Nanobody variants against a HicA family toxin

This site on a type II toxin-antitoxin system HicA family toxin poses a mixed chemical problem: a binder must cover aromatic and aliphatic side chains while accommodating the charges and backbone polar groups beside them. All structures and outcomes here are computed rather than measured.

Target sequence: MARFQAWLGNTGVEHTKHNNGFHVVLRLPDGRMIDCWPSTRKWQLRGQKISRSGKALHDLVRQSLRPWS

Starting nanobody (VHH): EVQLVESGGGLVQPGGSLRLSCAASGFTFDDDNIIGWVRRAPGKGEELVARLVLRTGFTSYADSVKGRFTISADISKNTAYLQMNSLRVEDTAVYYCAKRDIPKGITGRYKTYWGQGTLVTVSS

Computed backbone of the complex, before any changes:
Amino acid sequence: MARFQAWLGNTGVEHTKHNNGFHVVLRLPDGRMIDCWPSTRKWQLRGQKISRSGKALHDLVRQSLRPWS
Amino acid sequence: EVQLVESGGGLVQPGGSLRLSCAASGFTFDDDNIIGWVRRAPGKGEELVARLVLRTGFTSYADSVKGRFTISADISKNTAYLQMNSLRVEDTAVYYCAKRDIPKGITGRYKTYWGQGTLVTVSS
Repeated sequence: MARFQAWLGNTGVEHTKHNNGFHVVLRLPDGRMIDCWPSTRKWQLRGQKISRSGKALHDLVRQSLRPWS
Repeated sequence: EVQLVESGGGLVQPGGSLRLSCAASGFTFDDDNIIGWVRRAPGKGEELVARLVLRTGFTSYADSVKGRFTISADISKNTAYLQMNSLRVEDTAVYYCAKRDIPKGITGRYKTYWGQGTLVTVSS
């Protein structure tokens, strides 16, 4: 929870928090959405399988926020 | 082969308007594309001024151009546009059209394609 929240704040990714922060929806600049459940360390890019890889989440979000140049 | 060709740049007075075009060839714009306009001015680096997500129609703009610039696309002409109104001297830059492909799945990489640029000069 605390580590996820710190990461989330540092990225600046658009998000909304639900269920007192137990469910967080990320809105990527490309229009895709990610459902995150930080307490169980699960996330899901909508349309894909659930993942438990924190590295894959961080990489996906970092890639989506990369400057265009 | 993917190509983006910008046109419509030129010299315009402050307060004037220009419309930039970005003609695509070698592919057809589709829902997996994001279109962007990036400008580069000496000493300022590169700035993404406008972005259009084709799948959703969502647009966003840099604060420096909000309310003055409008990005659009005409899919039937395979062309994107940037309407620039109320131009200022500080809008002087080379403007590049860019296309970013949304990767499939969670491990893909964004691929960005660039045009060659068109010069916009805003001066009295």

Numbering is sequential along each chain, not by an antibody scheme. Initially, binder Ile34, Leu48, Arg51, Ala98, Arg100 and Trp114 surround target Trp68. The binder's CDR3 loop hydrogen-bonds to target Asp30 and Arg32 and lays its Ile106 against target Trp43 and Leu45. This design is the first running best.

1. R100P+P103L makes the modelled interaction much weaker. In the running best, binder Arg100 touches target Trp68 and hydrogen-bonds to the backbone of Arg66 and Pro67, while the backbone of binder Pro103 bonds to target Arg32. The variant cannot be placed reliably; adding one proline and removing another may reshape CDR3.

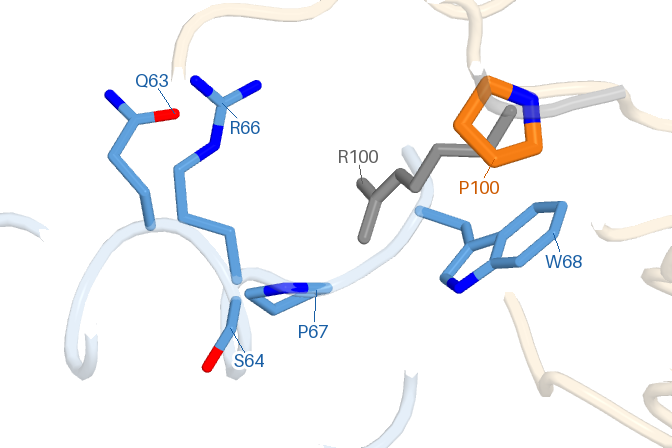
R100P is overlaid on the earlier pose near target Arg66, Pro67 and Trp68, with the old side chain gray, the new one orange and target residues blue. Here and below, any dashes link polar atoms that lie close in one sampled model; the discussion ignores those that don't recur across predictions.

2. With V53R+R100F, the modelled interaction weakens greatly, and no dependable pose emerges. Binder Val53 in CDR2 normally rests against target Asp30, where arginine might be too bulky despite its complementary charge. Phenylalanine also lacks the side-chain hydrogen-bond donors of binder Arg100. Either mutation could be responsible.

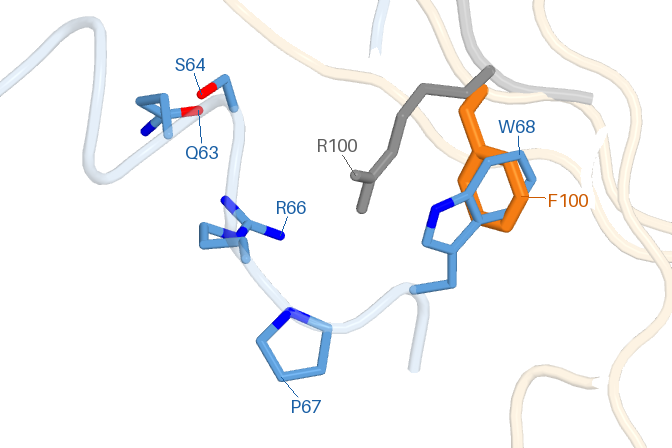
R100F is overlaid on the earlier pose beside target Arg66, Pro67 and Trp68.

3. F58L+I102V strengthens the modelled interaction and becomes the running best. Binder Val102 in CDR3 meets target Asp30 and Arg32 as isoleucine does, and CDR2 position 58 has no lasting target contact with either side chain. Binder Arg100 loses its bond to target Arg66. These contacts do not explain the gain.

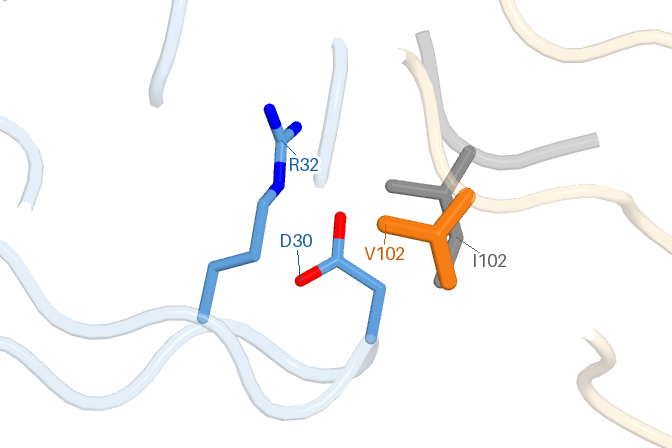
I102V is shown with target Asp30 and Arg32.

4. R51Y+T112Y gives a much weaker modelled interaction. Both binder tyrosines lie against target Trp68, which Thr112 only grazes, but CDR2 position 51 loses its packing and hydrogen bond at target Pro29. Binder Arg100 shifts its bonding from the backbone of target Pro67 to that of Gln63 and Ser64, and binder Tyr110 gains a bond to target Arg32. The added contacts may be poor compensation for arginine's hold on the Pro29 backbone.

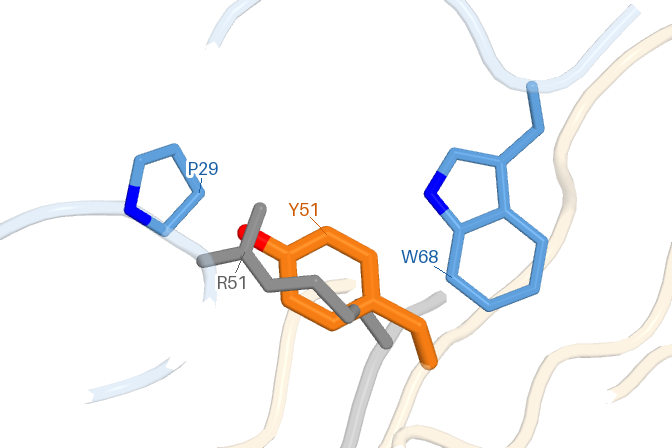
R51Y is shown with target Pro29 and Trp68.

5. The variant G105Y+Y110H has a far weaker modelled interaction and no trustworthy pose. Binder Gly105 ordinarily bonds through its backbone to target Arg32, while binder Tyr110 bonds to target Asp30 and touches Gln63 and Ser64. Replacing glycine may restrict the loop, and the shorter histidine may not reach Asp30.

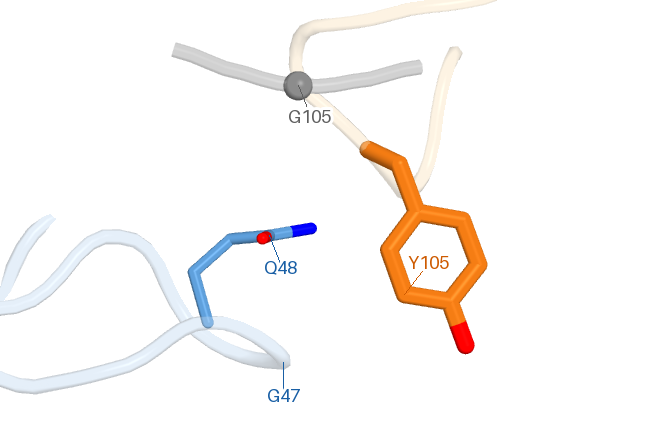
G105Y is shown with target Gly47 and Gln48.

6. R51V+P103W+I106L sharply weakens the modelled interaction, leaving the pose uncertain. The original binder residues engage separate parts of the target: Arg51 meets Pro29 and Trp68, Pro103 meets Arg32, and Ile106 meets Trp43 and Leu45. Valine cannot supply arginine's side-chain hydrogen bond, although the CDR3 mutations may also contribute.

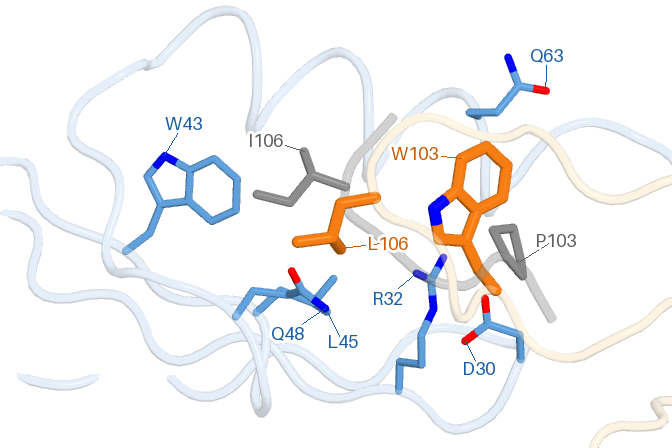
P103W+I106L is overlaid on the earlier pose near target Arg32, Trp43 and Leu45.

7. With I35M+A98L+K104R, the modelled interaction gets weaker. Each binder position keeps its role: 35 brushes target Trp68, 98 packs against it, and the backbone of 104 bonds to target Gln48. Despite new contacts elsewhere, binder Trp114 stops packing against target Trp68, and binder Pro103 against target Arg32. The larger Leu98 may crowd the pocket around Trp68.

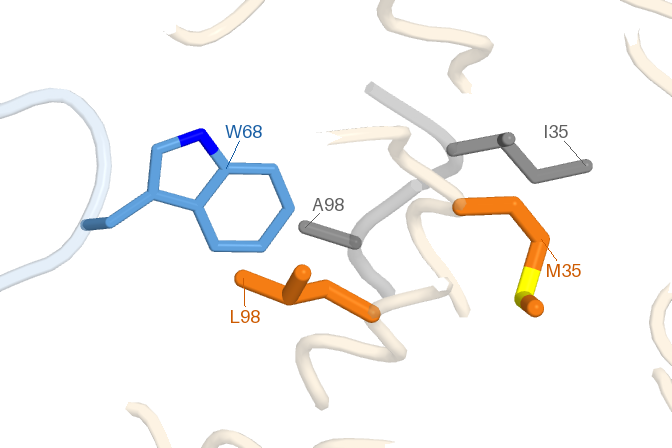
A98L+I35M is shown with target Trp68.

8. D32N+T56D+V102I yields a stronger modelled interaction and is carried forward. Binder positions 32 in CDR1 and 56 in CDR2 make no persistent target contact before or after, and the restored Ile102 still meets target Asp30 and Arg32. Binder Tyr110 gains a backbone hydrogen bond to target Gln63, while binder Arg100 loses its bond to target Pro67. The new bond may help, but no single mutation can be credited.

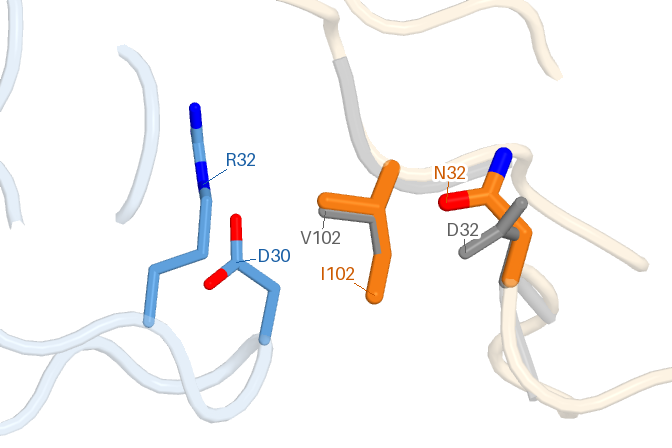
V102I+D32N is shown with target Asp30 and Arg32.

9. R51Q+V53R+Y110H leaves the modelled interaction much weaker, without a reliable pose. In the running best, these binder positions converge on one target loop, with Arg51 bonding to Pro29, Val53 touching Asp30 and Tyr110 bonding to Asp30. Shortening the donors while enlarging position 53 plausibly spoils that fit.

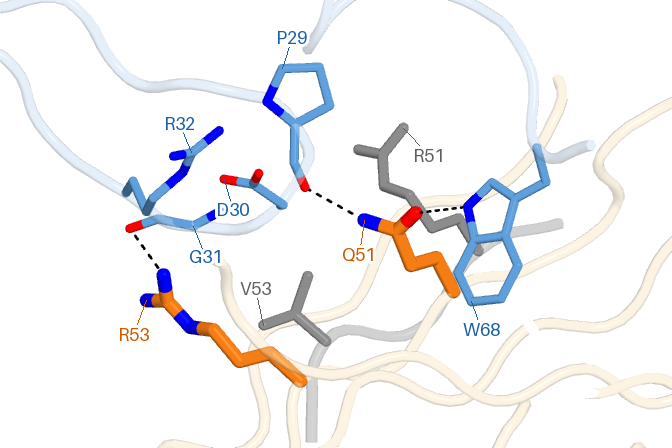
R51Q+V53R is shown with target Pro29, Asp30 and Trp68.

10. For I106L+Y110F, the modelled interaction gets far weaker. Binder Leu106 still covers target Trp43 and Leu45 and gains a backbone bond to target Arg32 as binder Pro103 loses its own. Binder Phe110 touches target Asp30 but no longer bonds to it or contacts Gln63 and Ser64. Binder Val53 and Ile102 slip from target Asp30 to Gly31. This suggests that the tyrosine hydroxyl helps align the interface, though its effect is not isolated.

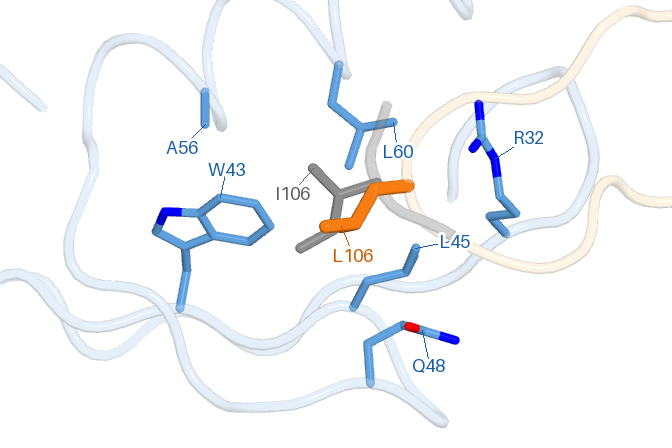
I106L is shown with target Arg32, Trp43 and Leu45.

11. T107Y leaves the modelled interaction essentially unchanged and is not retained. Binder Thr107 in CDR3 has no stable target contact, and tyrosine only skims target Ala56. Neighbouring binder Ile106 gains contact with target Leu60, without evident benefit.

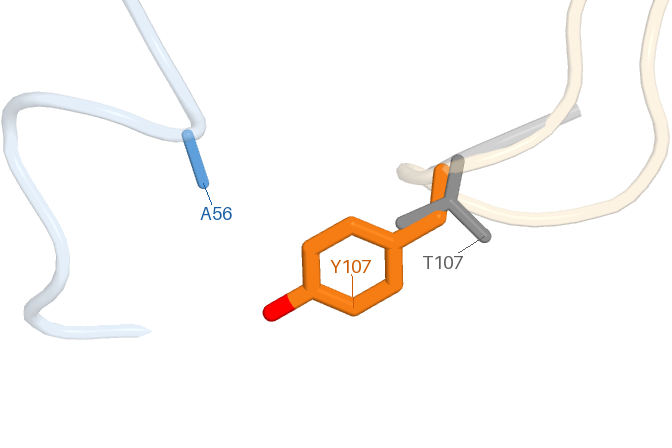
T107Y is shown with target Ala56.

12. I102V+G108P+T112V weakens the modelled interaction greatly, and the complex cannot be confidently modelled. Binder Gly108 in CDR3 normally forms a backbone hydrogen bond to target Gln63. Proline, which is rigid and lacks an amide hydrogen, is a plausible cause, since Val102 is tolerated in variant 3 and binder Thr112 scarcely reaches target Trp68.

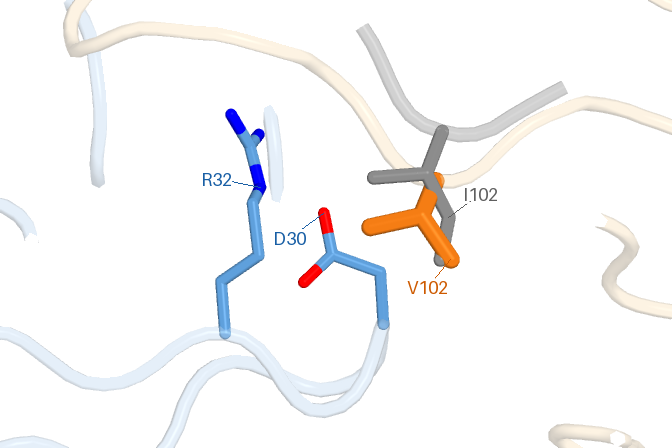
I102V is overlaid on the earlier pose beside target Asp30 and Arg32.

13. With I34V alone, the modelled interaction gets stronger, giving a new running best. This binder CDR1 residue contacts target Asp30 and Trp68 both before and after. Valine keeps the branched shape with one carbon fewer and may fit more comfortably, although the unchanged contacts do not establish why.

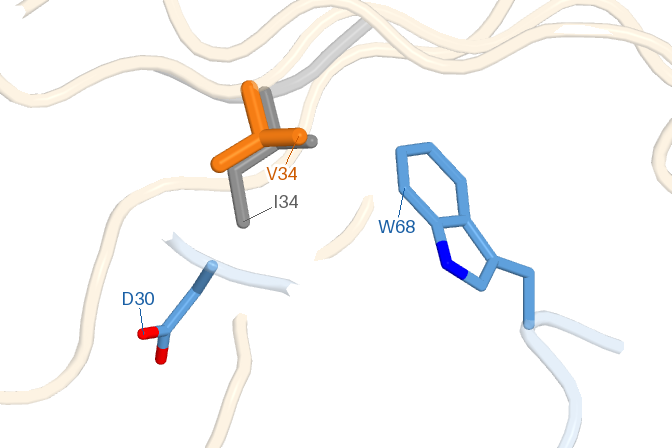
I34V is shown with target Asp30 and Trp68.

14. R100D+Y110N+T112F produces a far weaker modelled interaction with no credible pose. Aspartate shortens binder position 100 beside target Trp68 and reverses its charge. Asparagine removes the binder ring that spans target Asp30, Gln63 and Ser64, and phenylalanine adds bulk near Trp68. Both contact regions are probably disturbed.

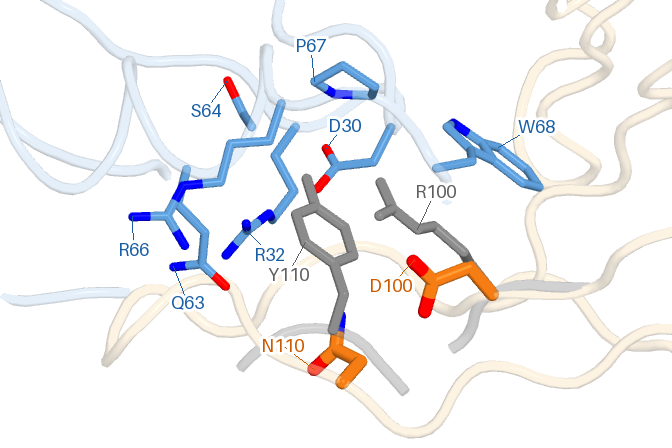
Y110N+R100D is overlaid on the earlier pose near target Asp30, Gln63, Ser64 and Trp68.

15. Under I35T+R55K+I102P, the modelled interaction becomes much weaker and the pose is unresolved. Binder Ile35 only grazes target Trp68 and binder Arg55 has no consistent contact, whereas Ile102 rests on target Asp30 and Arg32. A proline directly before binder Pro103 may distort the backbone that bonds to Arg32.

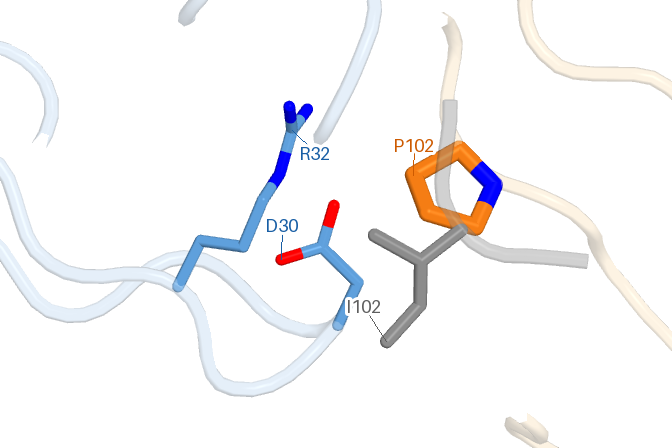
I102P is shown with target Asp30 and Arg32.

16. V34I+R55E makes the modelled interaction much weaker. Binder Ile34 still touches target Asp30 and Trp68, and CDR2 position 55 remains without a steady partner. Binder Gly108 and Tyr110 lose their backbone bonds to target Gln63, although binder Arg100 regains its bond to target Pro67. Undoing variant 13 probably contributes, and the charge reversal may add an indirect penalty.

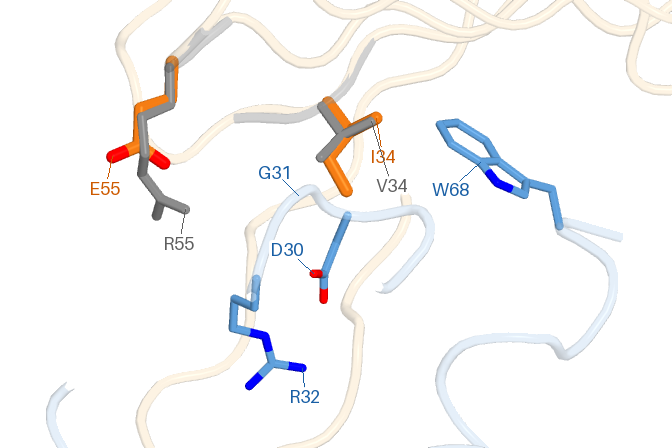
V34I+R55E is shown with target Asp30, Gly31, Arg32 and Trp68.

The overall best is variant 13, which carries D32N+I34V+T56D+F58L relative to the start. Its modelled interaction is much stronger than the starting design's, and its interface is predicted with moderate confidence.

Final sequence: EVQLVESGGGLVQPGGSLRLSCAASGFTFDDNNVIGWVRRAPGKGEELVARLVLRDGLTSYADSVKGRFTISADISKNTAYLQMNSLRVEDTAVYYCAKRDIPKGITGRYKTYWGQGTLVTVSS

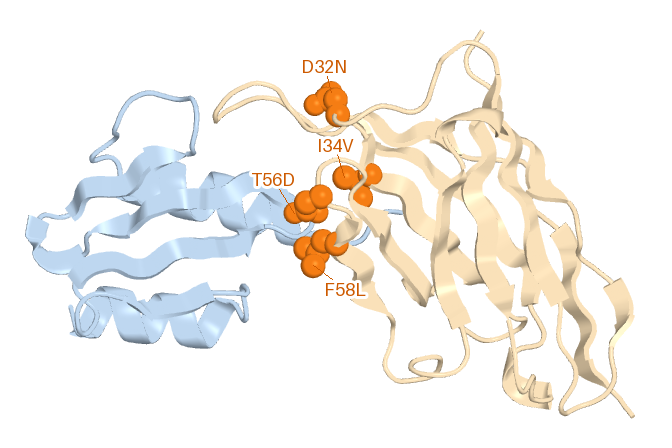
The final complex is shown with the target pale blue, the binder pale orange and side chains that differ from the start as orange spheres.

The predictions favor a binder that encloses target Trp68 with compact Val34 and Ala98, hydrophobic framework Leu48 and Trp114, and the long side chains of Arg51 and Arg100. Valine at 34 is the only individually isolated improvement. They also favor far-reaching hydrogen-bond donors, with binder Arg51 serving the target Pro29 backbone and binder Tyr110 serving target Asp30.

Along CDR3, the favored designs have a branched aliphatic residue at 102 and Ile106 over target Trp43 and Leu45. They keep Pro103, Gly105 and Gly108, whose backbones bond to target Arg32 or Gln63. The predictions argue against new CDR3 prolines, extra bulk at binder positions 53 and 98, and replacement of Arg51, Arg100 or Tyr110, although each of these cautions rests on combined mutations.